The target was a helix-turn-helix domain-containing protein from Paenibacillaceae.

Target sequence: MTKKLGQDFVEFMEEANQIPEVKEYLTSFSVVIGDLVMARRLQLGWTQKQLAERADTTQARISQIEAAHEGVKMGTINKVFKALGLSNINPEYREDAAGKQFIGI

Starting nanobody sequence, numbered sequentially: EVQLVESGGGLVQPGRSLTLSCAASTSPISKLLMGWYRQAPGKQRELVAAIAPHFTNFADSVKGRFTISRDNAKNSIYLQMNSLRPEDTALYYCARFLRRAPGLAIWGQGTQVTVSS

Here is the predicted structure of the unmutated complex.
Amino acid sequence: MTKKLGQDFVEFMEEANQIPEVKEYLTSFSVVIGDLVMARRLQLGWTQKQLAERADTTQARISQIEAAHEGVKMGTINKVFKALGLSNINPEYREDAAGKQFIGI
Amino acid sequence: EVQLVESGGGLVQPGRSLTLSCAASTSPISKLLMGWYRQAPGKQRELVAAIAPHFTNFADSVKGRFTISRDNAKNSIYLQMNSLRPEDTALYYCARFLRRAPGLAIWGQGTQVTVSS
């Protein structure tokens, strides 16, 4: 059962994002990728098995990606994002070298 | 598919304690942002508590009374609810939170907690 989170979630996470260990967790590549894959799959109304079939991989591998498993090969991640219809990625970078810190949600 | 099954709800008197459990299946949860929502009849749902690696947080209404923990060996999270009040009466949902805007939660069917004298 999937529900959109509102302003209370945003505020909850803004507090958390001020803790360095949490920020590191939230911006780690495997976590970001897992969240993007799951969110897009759910938007499309697909099961993990259906995504696996479209991406020429296994349900277990999709489950690993969505659980932020760090051992998944980039070739597999590429096939999964192709099946999900990825057209572009727009990364955001912290400005630590410029003396600013960007807080993402 | 991650499936979330809540348990441990019940009827308790004010001031007493309950522990809610949430067992996740099919996927490990050790690196996930998880937690608890609740919804009382006629009210908006409310985020109660969240847990991630190195992080827990709580709604102001439960700070100091509730704690949250994770047991990776049992692939479960727990909500320890102490000093329960009638206003804690609600259907409690375990959730996996997806934090990308607009933000989404996946949750189970819920477990009822009723606090009444």

All structures and binding outcomes described here were computed, and none was measured.

The L98V variant showed essentially unchanged predicted binding to the target. In the binder's CDR3, leucine had rested against the target's helical residues M38 and A39. The shorter valine kept both contacts and also touched target D35, so either aliphatic side chain seemed adequate here. The starting nanobody remained the parent sequence.

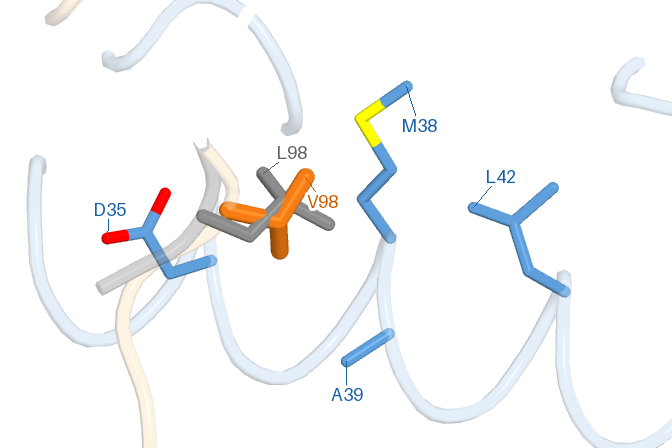
L98V is shown beside target D35, M38, A39 and L42, with the old side chain gray, the new one orange and target residues blue. Dashes in these pictures mark polar contacts in a single prediction; the text goes by what most predictions agree on, which may be fewer bonds.

With A105P, also in CDR3, predicted affinity was neither raised nor lowered appreciably relative to the parent sequence. Alanine had packed against L5 in a target loop, whereas proline only grazed it. Binder Y37 gained a contact with target D8, perhaps in compensation. The edit was not kept.

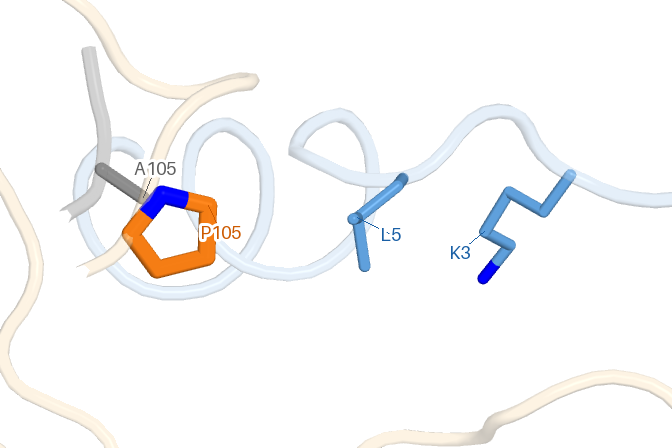
A105P is shown with target K3 and L5.

Combining L98V and A105P favored binding in the model. V98 lay against target M38 and L42, while P105 made no lasting contact. Elsewhere, binder L33, F55 and P102 gained contacts with target Y25, E15 and G6, respectively, although binder R96 lost its salt bridge to target D35. Since neither edit had helped alone, the branched valine and rigid proline may have jointly changed how the loop sat. This design became the parent sequence.

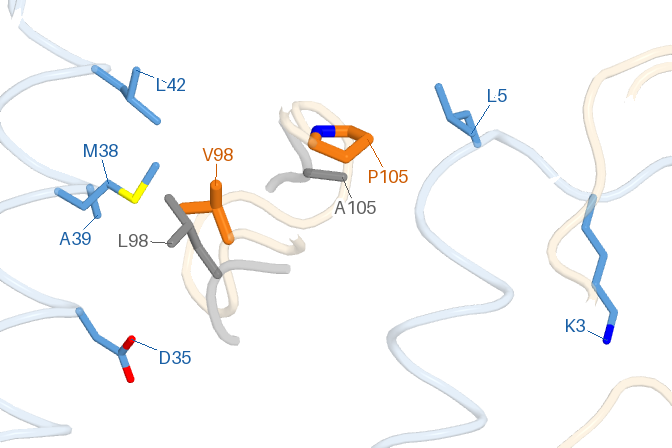
L98V and A105P are shown with target K3, L5, D35, M38, A39 and L42.

The design carrying A52S and R100V gave a large loss of predicted affinity and was set aside. In CDR2, A52 had lacked a stable partner, and serine merely brushed target Y25. In CDR3, R100 had lain along target D35 and L36, whereas valine touched A39 instead. Removing a positive charge near an aspartate was a plausible cost, but this design could not separate the two edits.

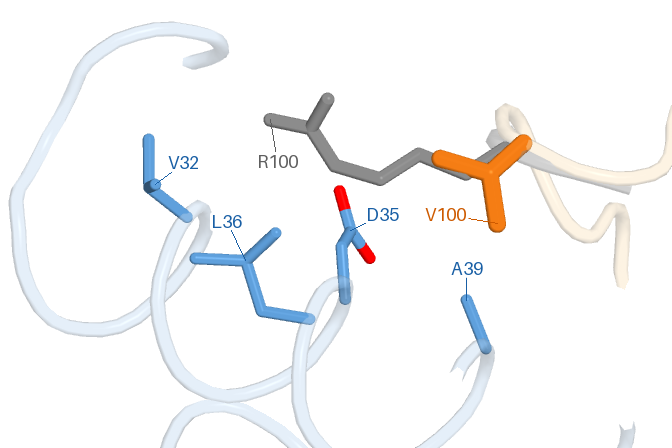
R100V is shown with target V32, D35, L36 and A39.

Modelled binding after H54D deteriorated sharply. The CDR2 histidine had packed against target E21, but aspartate held no steady contact, possibly because the two carboxylates repelled each other. The salt bridge from binder K31 to target E70 also disappeared, as did packing of binder L33 and Y37 against target F9 and L5. The parent sequence was retained.

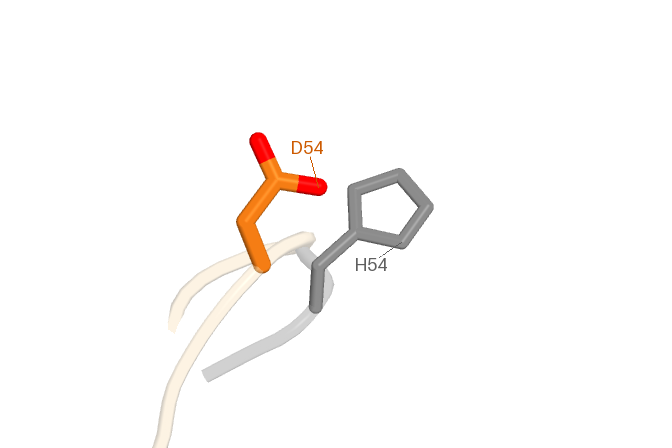
The H54D site is shown with the old binder laid onto the new pose and no target residue near enough to draw.

The P53F variant showed greatly reduced predicted binding and was dropped. The CDR2 proline had sat against target Y25, and with phenylalanine the binder could not be placed reliably. The larger ring may not have fitted, or the loop may have needed proline's constraint, but there were no trustworthy new contacts to settle the question.

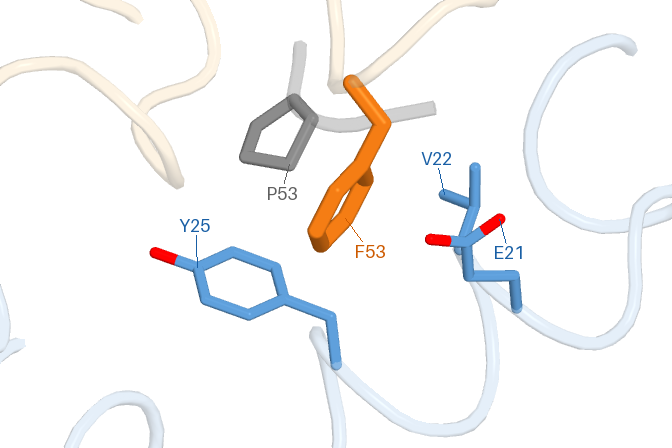
P53F is shown with target E21, V22 and Y25.

With F97V in CDR3, predicted affinity rose above that of the parent sequence. Both side chains packed against target F9. Nearby, binder A50 gained a contact with that same ring, while binder L33 lost one with target M13. A nonaromatic side chain may have let the binder settle more comfortably around F9, and the edit was carried forward.

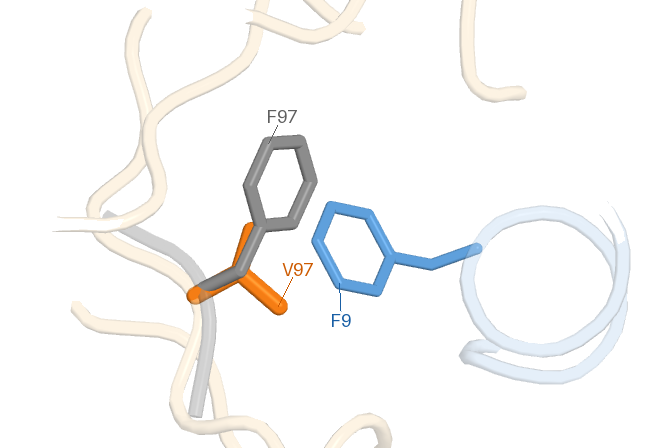
F97V is shown with target F9.

R100V on its own strongly disfavored binding in the model and was not kept. In this parent sequence, arginine packed against target D35 and L36 and made both a backbone hydrogen bond and a salt bridge to D35. Valine preserved the packing but neither polar interaction, suggesting that hydrophobic contact alone was a poor match for this acidic spot on the helix.

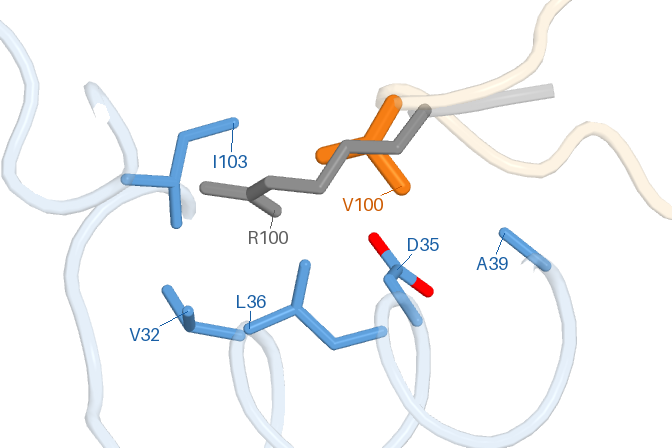
R100V is shown with target V32, D35, L36, A39 and I103.

N57T brought a large loss of predicted affinity. The CDR2 asparagine had leaned on target F12 and hydrogen-bonded to E15. Threonine, also polar but branched closer to the backbone, apparently lacked the reach or geometry to do either. Binder A50 and F55 lost their contacts with target F12 as well, and the parent sequence stood.

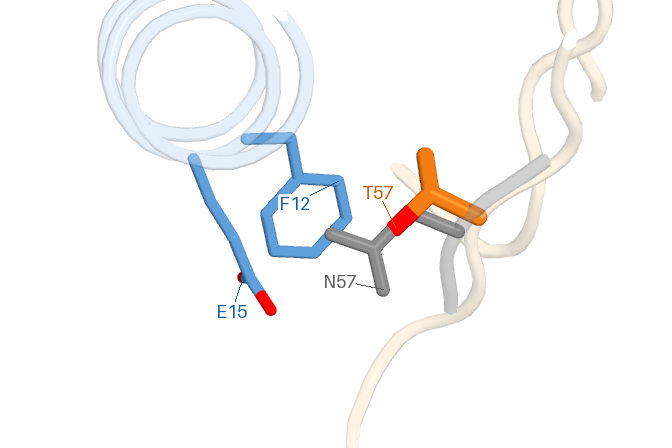
N57T is shown with target F12 and E15.

Computed binding after L33H deteriorated markedly. In CDR1, leucine had spanned target F9 and Y25, whereas histidine touched only F9. Binder Y37 gained hydrogen bonds to target G6 and D8, but binder L47 lost its hold on D8. A polar ring probably suited the aromatic patch less well than leucine, and the edit was discarded.

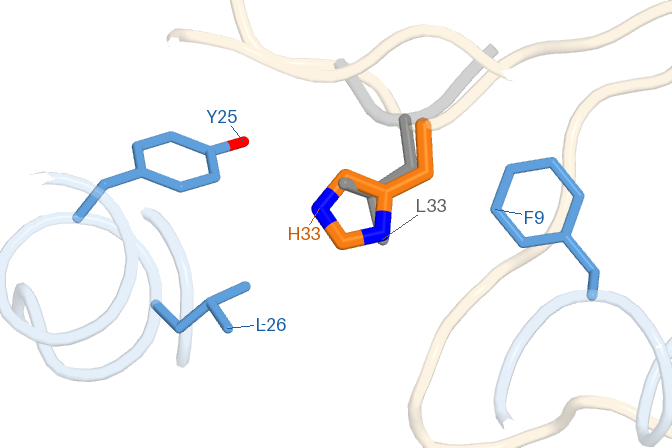
L33H is shown with target F9, Y25 and L26.

The P102L variant showed much weaker predicted binding and was not carried forward. The CDR3 proline had fitted against target G6 and V10, but leucine, despite its size, only skimmed V10. Binder V98 also lost contact with target A39, and binder R99 lost its backbone hydrogen bond to target D35. These wider losses suggested that proline helped shape the loop.

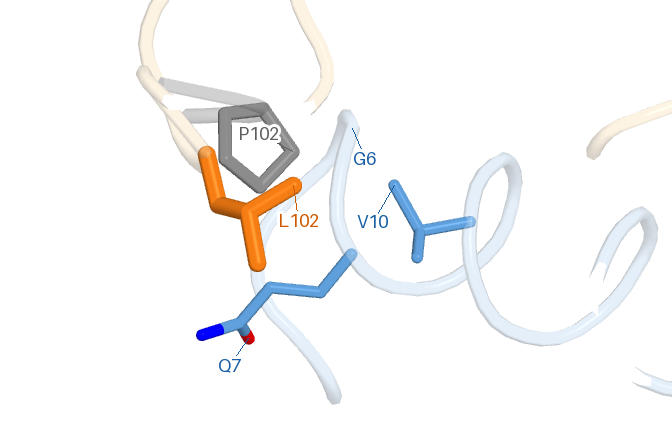
P102L is shown with target G6, Q7 and V10.

With A50F in CDR2, predicted affinity stayed about level with that of the parent sequence, which was retained. Alanine had already touched target F9 and F12, and phenylalanine extended this to M13. The site evidently had room for a ring, but the extra contact brought no clear advantage.

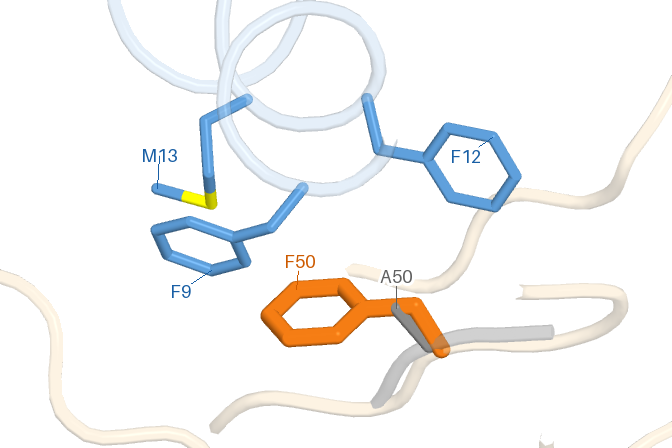
A50F is shown with target F9, F12 and M13.

Together, F55I in CDR2 and P102M in CDR3 strongly disfavored modelled binding. F55 had covered a broad hydrophobic surface formed by target F12, M13, A16, I19 and V22, while P102 had met target G6 and V10. The design yielded no dependable bound arrangement and was dropped. Losing the aromatic face, the proline's rigidity or both could have been responsible.

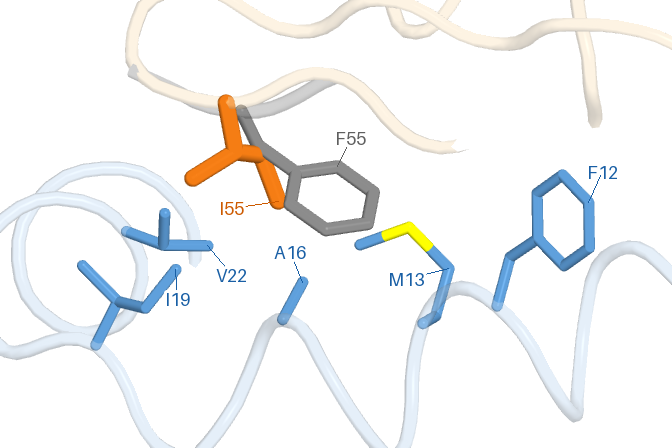
F55I is shown with target F12, M13, A16, I19 and V22, with the variant laid onto the earlier design's pose.

The CDR3 pair R99K and R100K gave a large loss of predicted affinity despite conserving charge. K99 retained the packing against target L26 and the backbone hydrogen bond to D35. K100 likewise kept its packing and backbone hydrogen bond but lost the salt bridge to target D35. This hinted at a need for arginine's guanidinium group at position 100, although neither edit was isolated. Both arginines stayed.

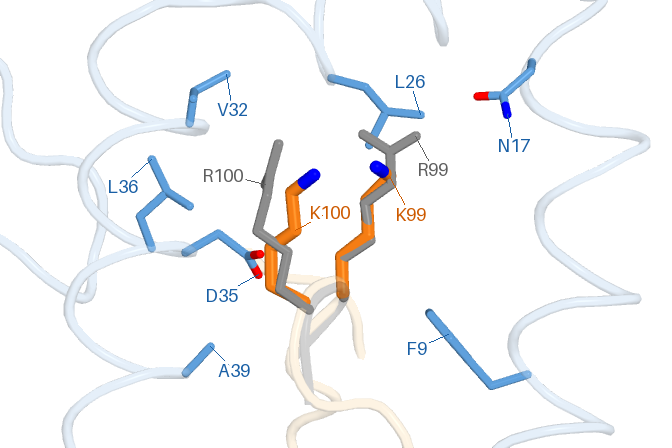
R99K and R100K are shown with target residues including L26, V32, D35, L36 and A39.

Predicted binding after V97M improved. Methionine packed against target F9, as valine had. Binder L33 regained target M13 and binder R100 added a backbone hydrogen bond to target Q43, while binder L47 lost its hydrogen bond to target D8 and binder A50 left F9. Size alone could not explain methionine outranking valine and valine outranking phenylalanine, so a flexible, nonaromatic chain may simply have fitted best. This design became the parent sequence.

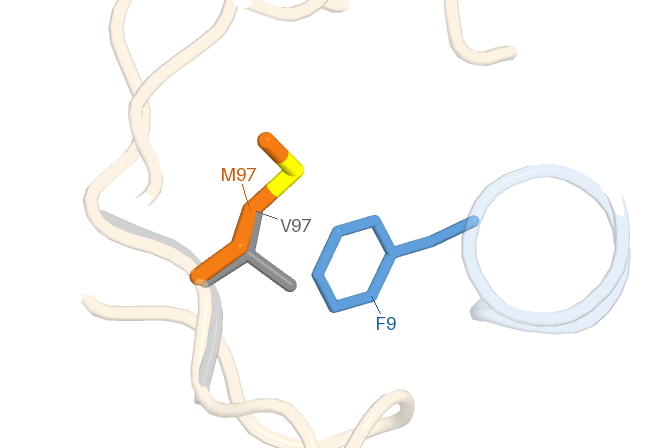
V97M is shown with target F9.

The V98L variant, which restored the starting residue, showed greatly reduced predicted binding and was not kept. Valine had contacted target M38 and A39, whereas leucine met only M38, and binder R100 and L104 both lost contact with target Q43. Because the two residues had performed alike in the starting nanobody, the preference for valine probably depended on the surrounding loop, which now carried M97 and P105.

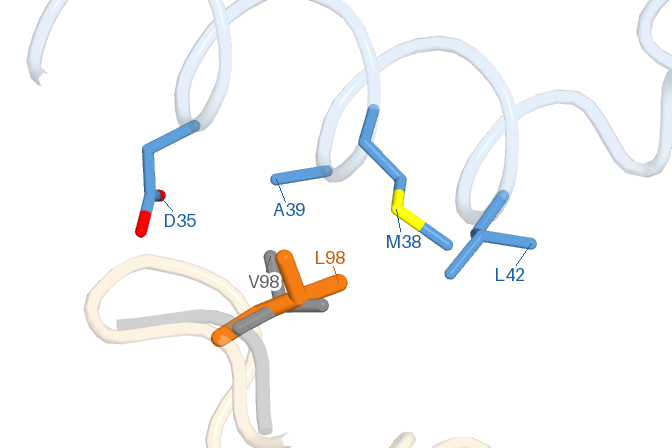
V98L is shown with target D35, M38, A39 and L42.

The best design overall carried F97M, L98V and A105P relative to the start. Its predicted binding was far better than that of the starting nanobody, and its interface was modelled with confidence.

Final sequence: EVQLVESGGGLVQPGRSLTLSCAASTSPISKLLMGWYRQAPGKQRELVAAIAPHFTNFADSVKGRFTISRDNAKNSIYLQMNSLRPEDTALYYCARMVRRAPGLPIWGQGTQVTVSS

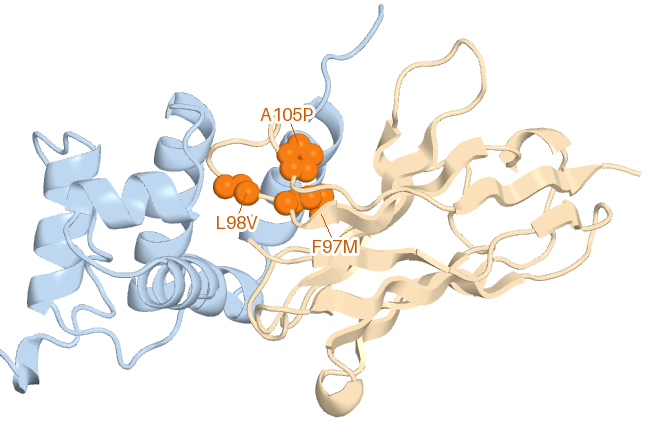
The whole final complex is shown with the target pale blue, the binder pale orange and the side chains changed by F97M, L98V and A105P as orange spheres.

Against this target, the predictions favored hydrophobic cover for F9, F12, M13 and Y25, supplied by binder L33, L47, P53, F55 and M97. Methionine was the best residue tried at position 97, while position 50 accepted either alanine or phenylalanine. Along the target helix bearing D35, M38 and A39, they favored a compact valine at binder position 98, combined with proline at 105, and an arginine at 100 able to pair with D35. Binder N57 and H54 provided polar partners for target E15 and E21, and binder P102 fitted against target G6 and V10.

The changes to avoid, as modelled, were an acid at binder position 54, a polar ring at 33, threonine at 57, valine at 100, lysines at both 99 and 100, and bulkier replacements for the prolines at 53 and 102. The predictions also favored judging CDR3 edits in combination, since two that were neutral apart helped together.